# Mutating a minibinder against a Streptomyces PqqD family protein

The target was a PqqD family protein from Streptomyces.

Target sequence: MPLLQLTERTAFDPADGAGILLGGSQGDYFELNPVATLMLQAALRYDTAEEAVSHLRERIDASEDTLREGLADLTAQLAEKRLAEPGRTPTSSS

Starting binder: SPDIIFVDPNGDIYGLFGPFVRKKEDLSLEEALEKLKERKKKSKNKESTDKVLELLEEFIKEQ

Predicted complex (target, then binder):
Amino acid sequence: MPLLQLTERTAFDPADGAGILLGGSQGDYFELNPVATLMLQAALRYDTAEEAVSHLRERIDASEDTLREGLADLTAQLAEKRLAEPGRTPTSSS
Amino acid sequence: SPDIIFVDPNGDIYGLFGPFVRKKEDLSLEEALEKLKERKKKSKNKESTDKVLELLEEFIKEQ
């Protein structure tokens, strides 16, 4: 199970550098900067942050901690916009 | 969110001076369709652009 999964009725086009997301209830159009595009591609492909960060370090000159923060920030932004969810949902007890 | 600055393999500098993801508020569904068609003409991998186009066309039909 990848780090992130797109929500229903959301599509991602990473082509040629700056990606496009289409989704939400209204078919909203979103642009991603080039870094976010690479990070989302990795988050959709890899099961762990370690794998995703290793992949991203080949393409982005940043520390591991910086890339982990970037992935976390991307995840939060996509969740806020209801475009993606974490692939692992914490079990809640109460 | 913390500010993050990256340099990609091509030497370009990126920073988080705004959100990673930006909604295009001024774009009608028809204008989005035109932008995606232009994007497809330039794309090396047309399959992912086609998936987005197909979904957009579904939203347009629901209007």

All structures and binding outcomes here were predicted from models of the complex, and none was measured.

## 1. L36I+V52N

The L36I+V52N form was predicted to grip the target far less tightly than its parent, the starting design. Binder L36, on helix 1, had rested against target Y29, while V52, on helix 2, covered target A11, F12, D13 and L22. The variant could not be placed reliably. A polar amide plausibly suited that largely nonpolar patch poorly, though the branched isoleucine may also have hurt.

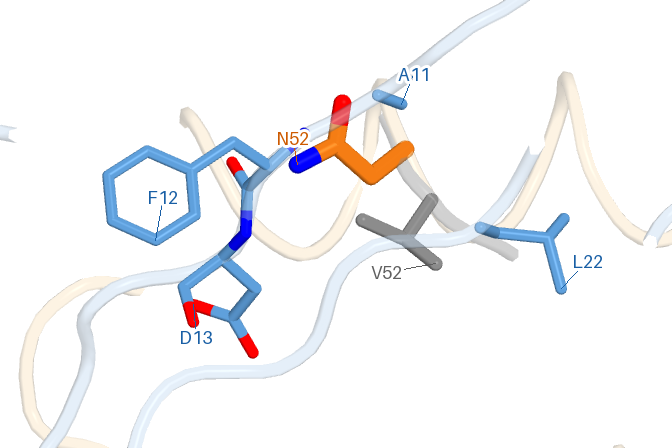
V52N laid onto the parent's pose, with the old side chain gray, the new one orange and target A11, F12, D13 and L22 blue. Dashes in these pictures mark polar contacts in a single prediction; some don't hold up in repeat predictions, and the text doesn't count them.

## 2. S48E+F59W

For S48E+F59W, predicted affinity fell sharply, and no trustworthy complex emerged. On the parent's helix 2, S48 hydrogen-bonded to target D13, and F59 lay against target R9, L22, Q26 and G27. Glutamate would put a negative charge beside that aspartate, and tryptophan may have been too bulky.

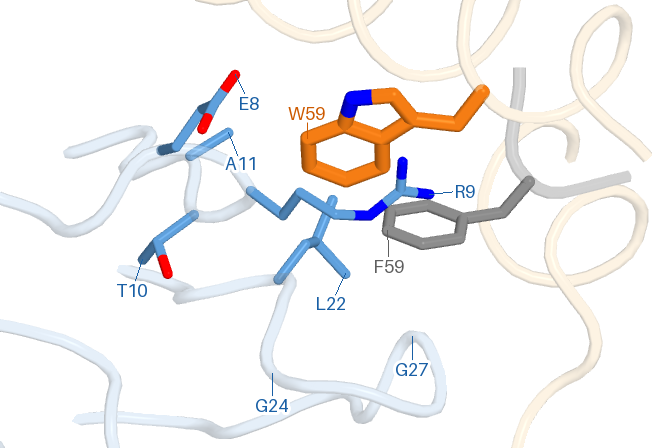
F59W among target R9, L22, G24 and G27.

## 3. R39N+K44H+F59Q

When R39N+K44H+F59Q was tried, modelled binding dropped steeply, leaving no dependable pose. Binder R39 had reached from helix 1 to form a salt bridge with target D13 and hydrogen bonds to the backbone of D13, A15 and A18. Asparagine, short and uncharged, probably could not replace it. The binder also lost its F59 ring, while loop residue K44 had only grazed target D16.

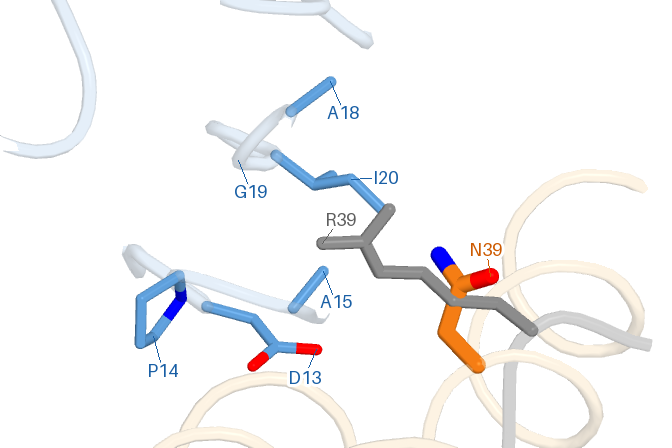
R39N beside target D13, A15, A18 and I20.

## 4. F20W+E58D+E62K

For predicted binding, F20W+E58D+E62K was detrimental. In the binder's loop, W20 kept the backbone hydrogen bond with target N33 but traded contact with G70 and L74 for V35. On helix 2, both salt bridges to target R9 disappeared: the shorter D58 hardly reached it, and K62 brought a like charge close. Electrostatics offered a likely explanation, although no mutation was isolated.

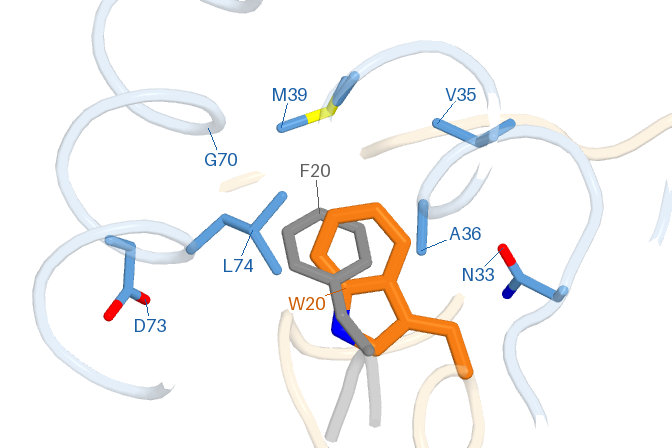
F20W near target N33, V35, A36, M39, G70 and L74.

## 5. R39V+N45F

With R39V+N45F in place, the binder was predicted to underperform the parent. Its loop residue F45 found a contact with target P14, but V39 only brushed target D13. The new packing apparently could not make up for the arginine's charge and hydrogen bonds.

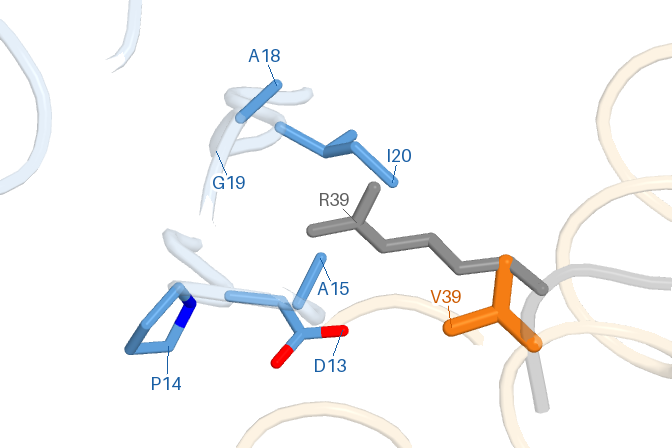
R39V alongside target D13, P14, A15 and A18.

## 6. K24M+R39E

The K24M+R39E form held the target less tightly in the model. Binder M24 preserved the lysine's backbone hydrogen bond with target Y29 and its packing against Y29 and E31. Binder E39 made no lasting contact, and K35 came off target Y29. The charge reversal near target D13 seemed the likelier cause.

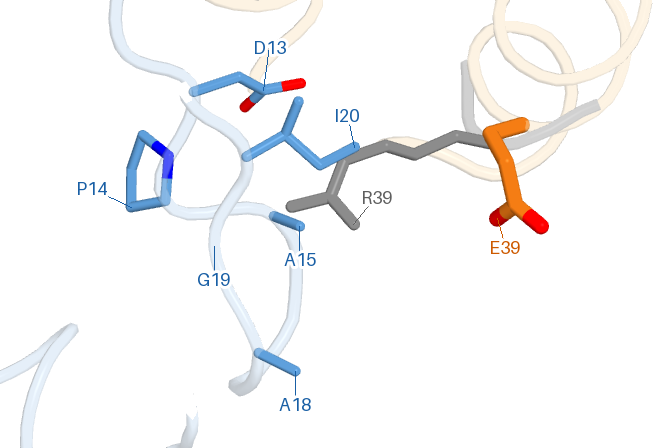
R39E with target D13, A15, A18 and I20.

## 7. F6V+S43H

For F6V+S43H, computed affinity stayed about level, and the parent was kept. On strand 1, V6 skimmed target V35, where F6 had made no stable contact. Loop residue H43 sat closer against target A15 than serine had, while binder F59 lost target L22. These small shifts apparently mattered little or cancelled out.

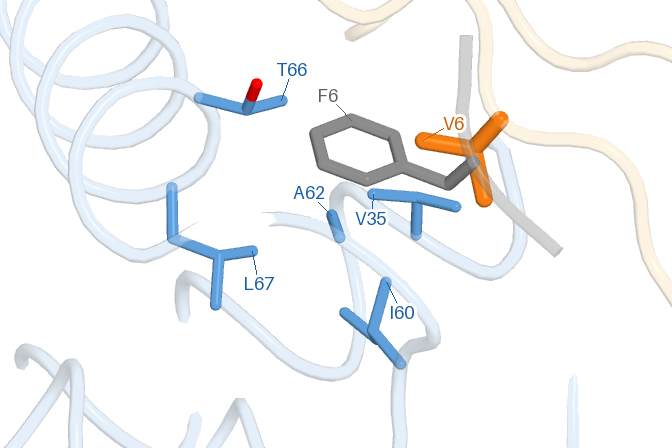
F6V near target V35, I60 and T66.

## 8. K42Y+K44H

On trying K42Y+K44H, binding held roughly steady in the model, so the parent stayed. Binder Y42, on helix 1, only grazed target D16, as the lysine had. H44 gained hydrogen bonds to the same aspartate, but bonds from a loop may earn little when they must compete with water.

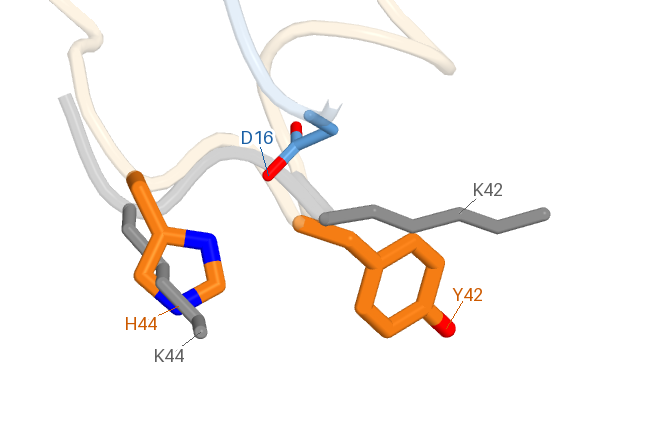
K42Y and K44H beside target D16.

## 9. P9E+A32K

P9E+A32K was beneficial for predicted binding and became the new parent. On helix 1, K32 kept the alanine's contact with target Y29 and added hydrogen bonds to the backbone of target Q26 and G27. Lysine suits such a site, since its long stem can lie along a ring while its amine reaches carbonyls.

Elsewhere, binder L16 met target M39 and G18 bonded to target Q77, while V52 lost target F12 and F59 lost target L22. Loop position 9 made no steady contact before or after, so K32 was the more obvious contributor, though an indirect effect of removing proline remained possible.

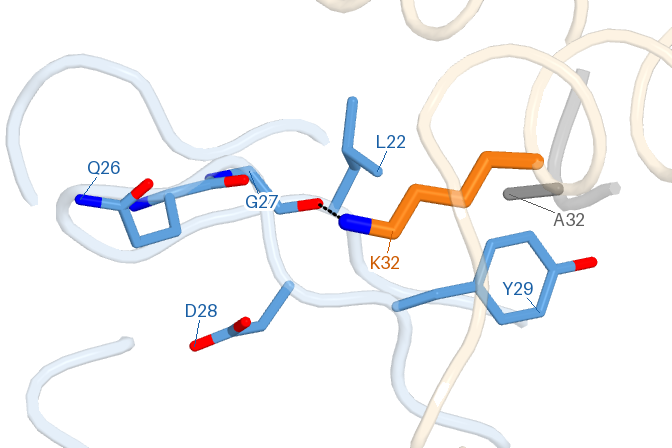
A32K with target Q26, G27 and Y29.

## 10. V21Y+F59Y

With V21Y+F59Y in place, the modelled binder fell short of the parent. On strand 3, Y21 kept the valine's contacts with target F30, L78 and K81 and spread onto L32 and L74. Binder Y59 added hydrogen bonds to the backbone of target R9 and G24. These gains did not explain the result. The cost may have come from rearranging the nearby binder loop, where L16 left target M39, and G18 and F20 lost their bonds to target Q77.

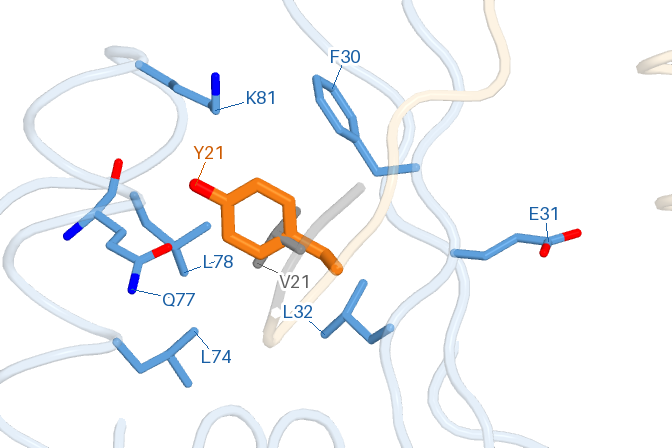
V21Y among target F30, L32, L74, Q77, L78 and K81.

## 11. I5V+F6Y+F20E

The I5V+F6Y+F20E form was predicted to grip more tightly and took over as parent. Binder positions 5 and 6 gave up the contacts they had by then with target I60, P34 and V35. E20 left the phenylalanine's patch around target A36, M39 and L74, kept its backbone pairing with target N33 and engaged that residue further.

Binder G18 also bonded to N33, and P19 settled against target V35 and A36. The loop seemed to have reseated itself, with proline taking over the nonpolar packing, but no single mutation could be credited.

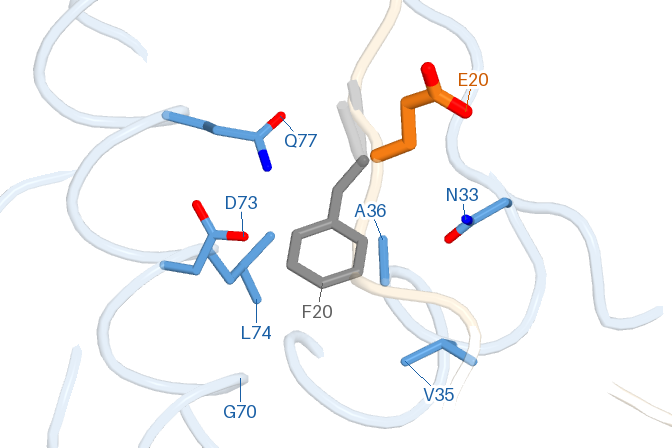
F20E near target N33, V35, A36, L74 and Q77.

## 12. L16S+R22M+F59A

For L16S+R22M+F59A, expected affinity fell far below the parent's, and the pose moved. Binder R22, on strand 3, had paired backbone to backbone with target E31, whereas M22 lay among target F30, L32, L78 and neighbors. Binder V21 now paired with target N33, suggesting a slipped strand, and the G18 and P19 contacts just gained were lost. Neither S16 nor A59 held the target, so losing the F59 ring probably added to the damage.

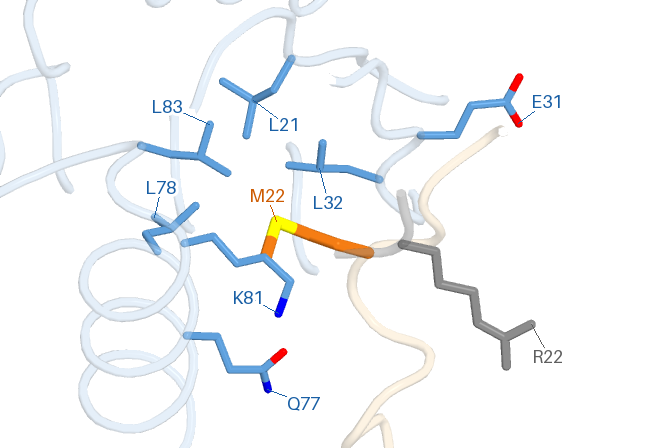
R22M among target E31, L32, L78, K81 and L83.

## 13. Y14H+R39V+F59E

When Y14H+R39V+F59E was tried, computed binding dropped heavily and the binder shifted. Position 14, on strand 2, had no steady contact either way. V39 touched target D13 and I20 without the arginine's polar bonds, E59 scarcely reached target Q26, and K32 lost target G27 and Y29. Weakening both helices' contacts at once was the probable cause.

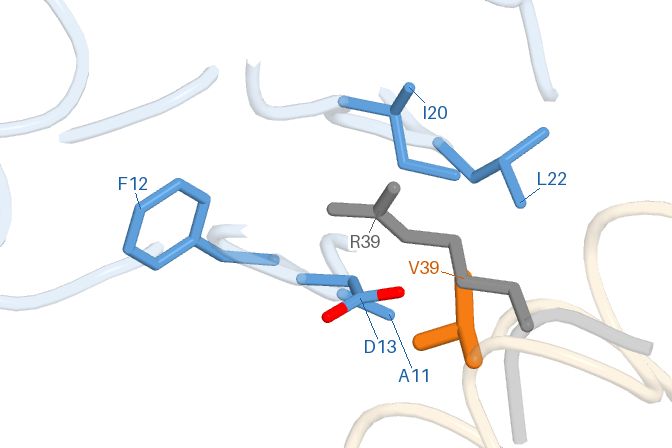
R39V with target D13, I20 and L22, the parent laid onto the new pose.

## 14. L16Y+R22Y

L16Y+R22Y was about neutral for predicted binding and was not carried forward. Loop residue Y16 lay against target P34 and V35, where leucine had only brushed V35, and binder I4 gained contacts too, without evident benefit. Y22 retained the backbone bond with target E31, suggesting that this pairing mattered more than the arginine side chain.

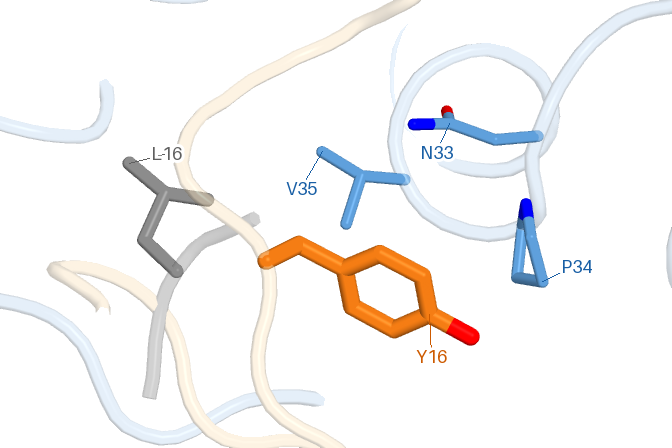
L16Y beside target N33, P34 and V35, the parent laid onto the new pose.

## 15. D12V+V52M+F59E

With D12V+V52M+F59E in place, the binder was predicted to trail the parent badly. V12, on strand 2, only skimmed target residues E58 to D61. M52 added contacts with target F12 and L21, but neighboring binder L55 lost target T10 and A11, as though the longer side chain had propped up the helix. Binder E59 also gave up the phenylalanine's packing against target R9, and formed no salt bridge in return.

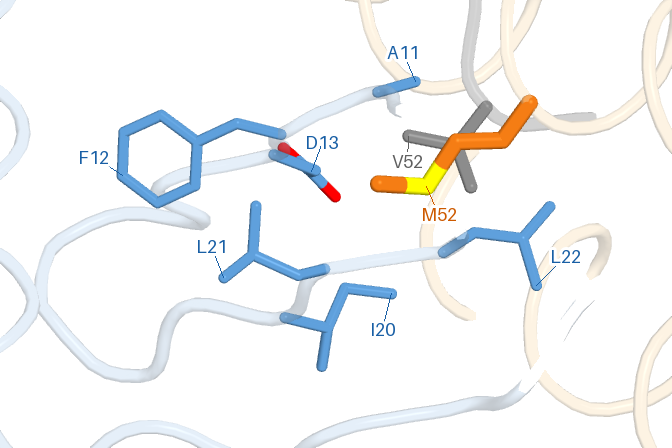
V52M against target A11, F12, D13, I20, L21 and L22.

## 16. R39H+E62M

The R39H+E62M form gripped far less tightly in the model. H39 hydrogen-bonded to target D13 but lacked the arginine's salt bridge and bonds to the backbone. M62 touched target R9 without pairing with its charge. Binder E58 lost its bridge to R9 as well, and S48 its bond to D13, so the loss probably reflected damage at both charged sites.

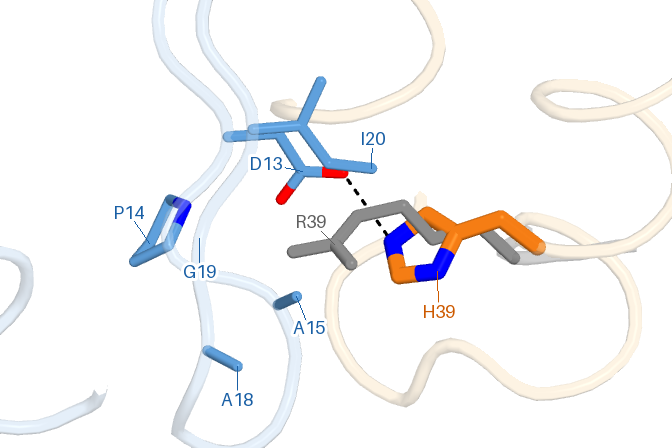
R39H beside target D13, A15 and I20.

## The best design and what the target favors

The best design was variant 11, carrying I5V+F6Y+P9E+F20E+A32K, and it was predicted to bind far better than the start.

Final binder: SPDIVYVDENGDIYGLFGPEVRKKEDLSLEEKLEKLKERKKKSKNKESTDKVLELLEEFIKEQ

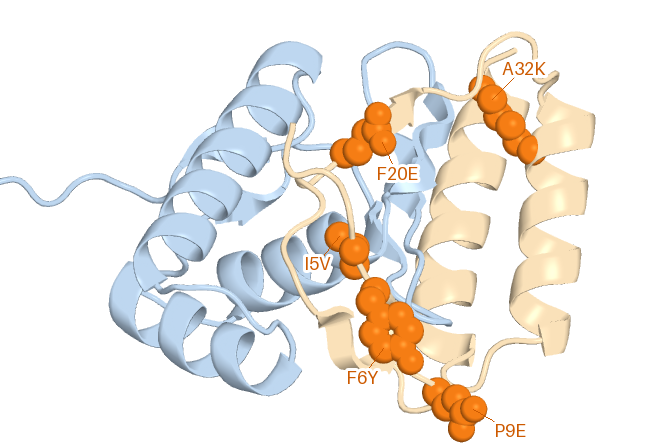
The final complex, with the target pale blue, the binder pale orange and the side chains that differ from the start as orange spheres.

The predictions favored backbone pairing of binder positions 20, 22 and 24 with target N33, E31 and Y29. Along that stretch, they favored P19 on the target's nonpolar helix surface, E20 beside target N33 and a compact V21, while position 22 tolerated tyrosine.

On helix 1, they favored a long hydrogen-bond donor at 32, lying across target Y29, and arginine at 39, facing target D13. On helix 2, they favored small hydroxyl residues at 48 and 49 near D13, nonpolar V52, L55, L56 and F59 over the surface around target L22, and glutamates at 58 and 62 against target R9.

Every variant that replaced binder R39, V52, F59 or E62 fared worse, although always with other mutations present. The predictions argued against disturbing those residues, placing like charges near target D13 or R9, and adding bulk merely to gain contacts.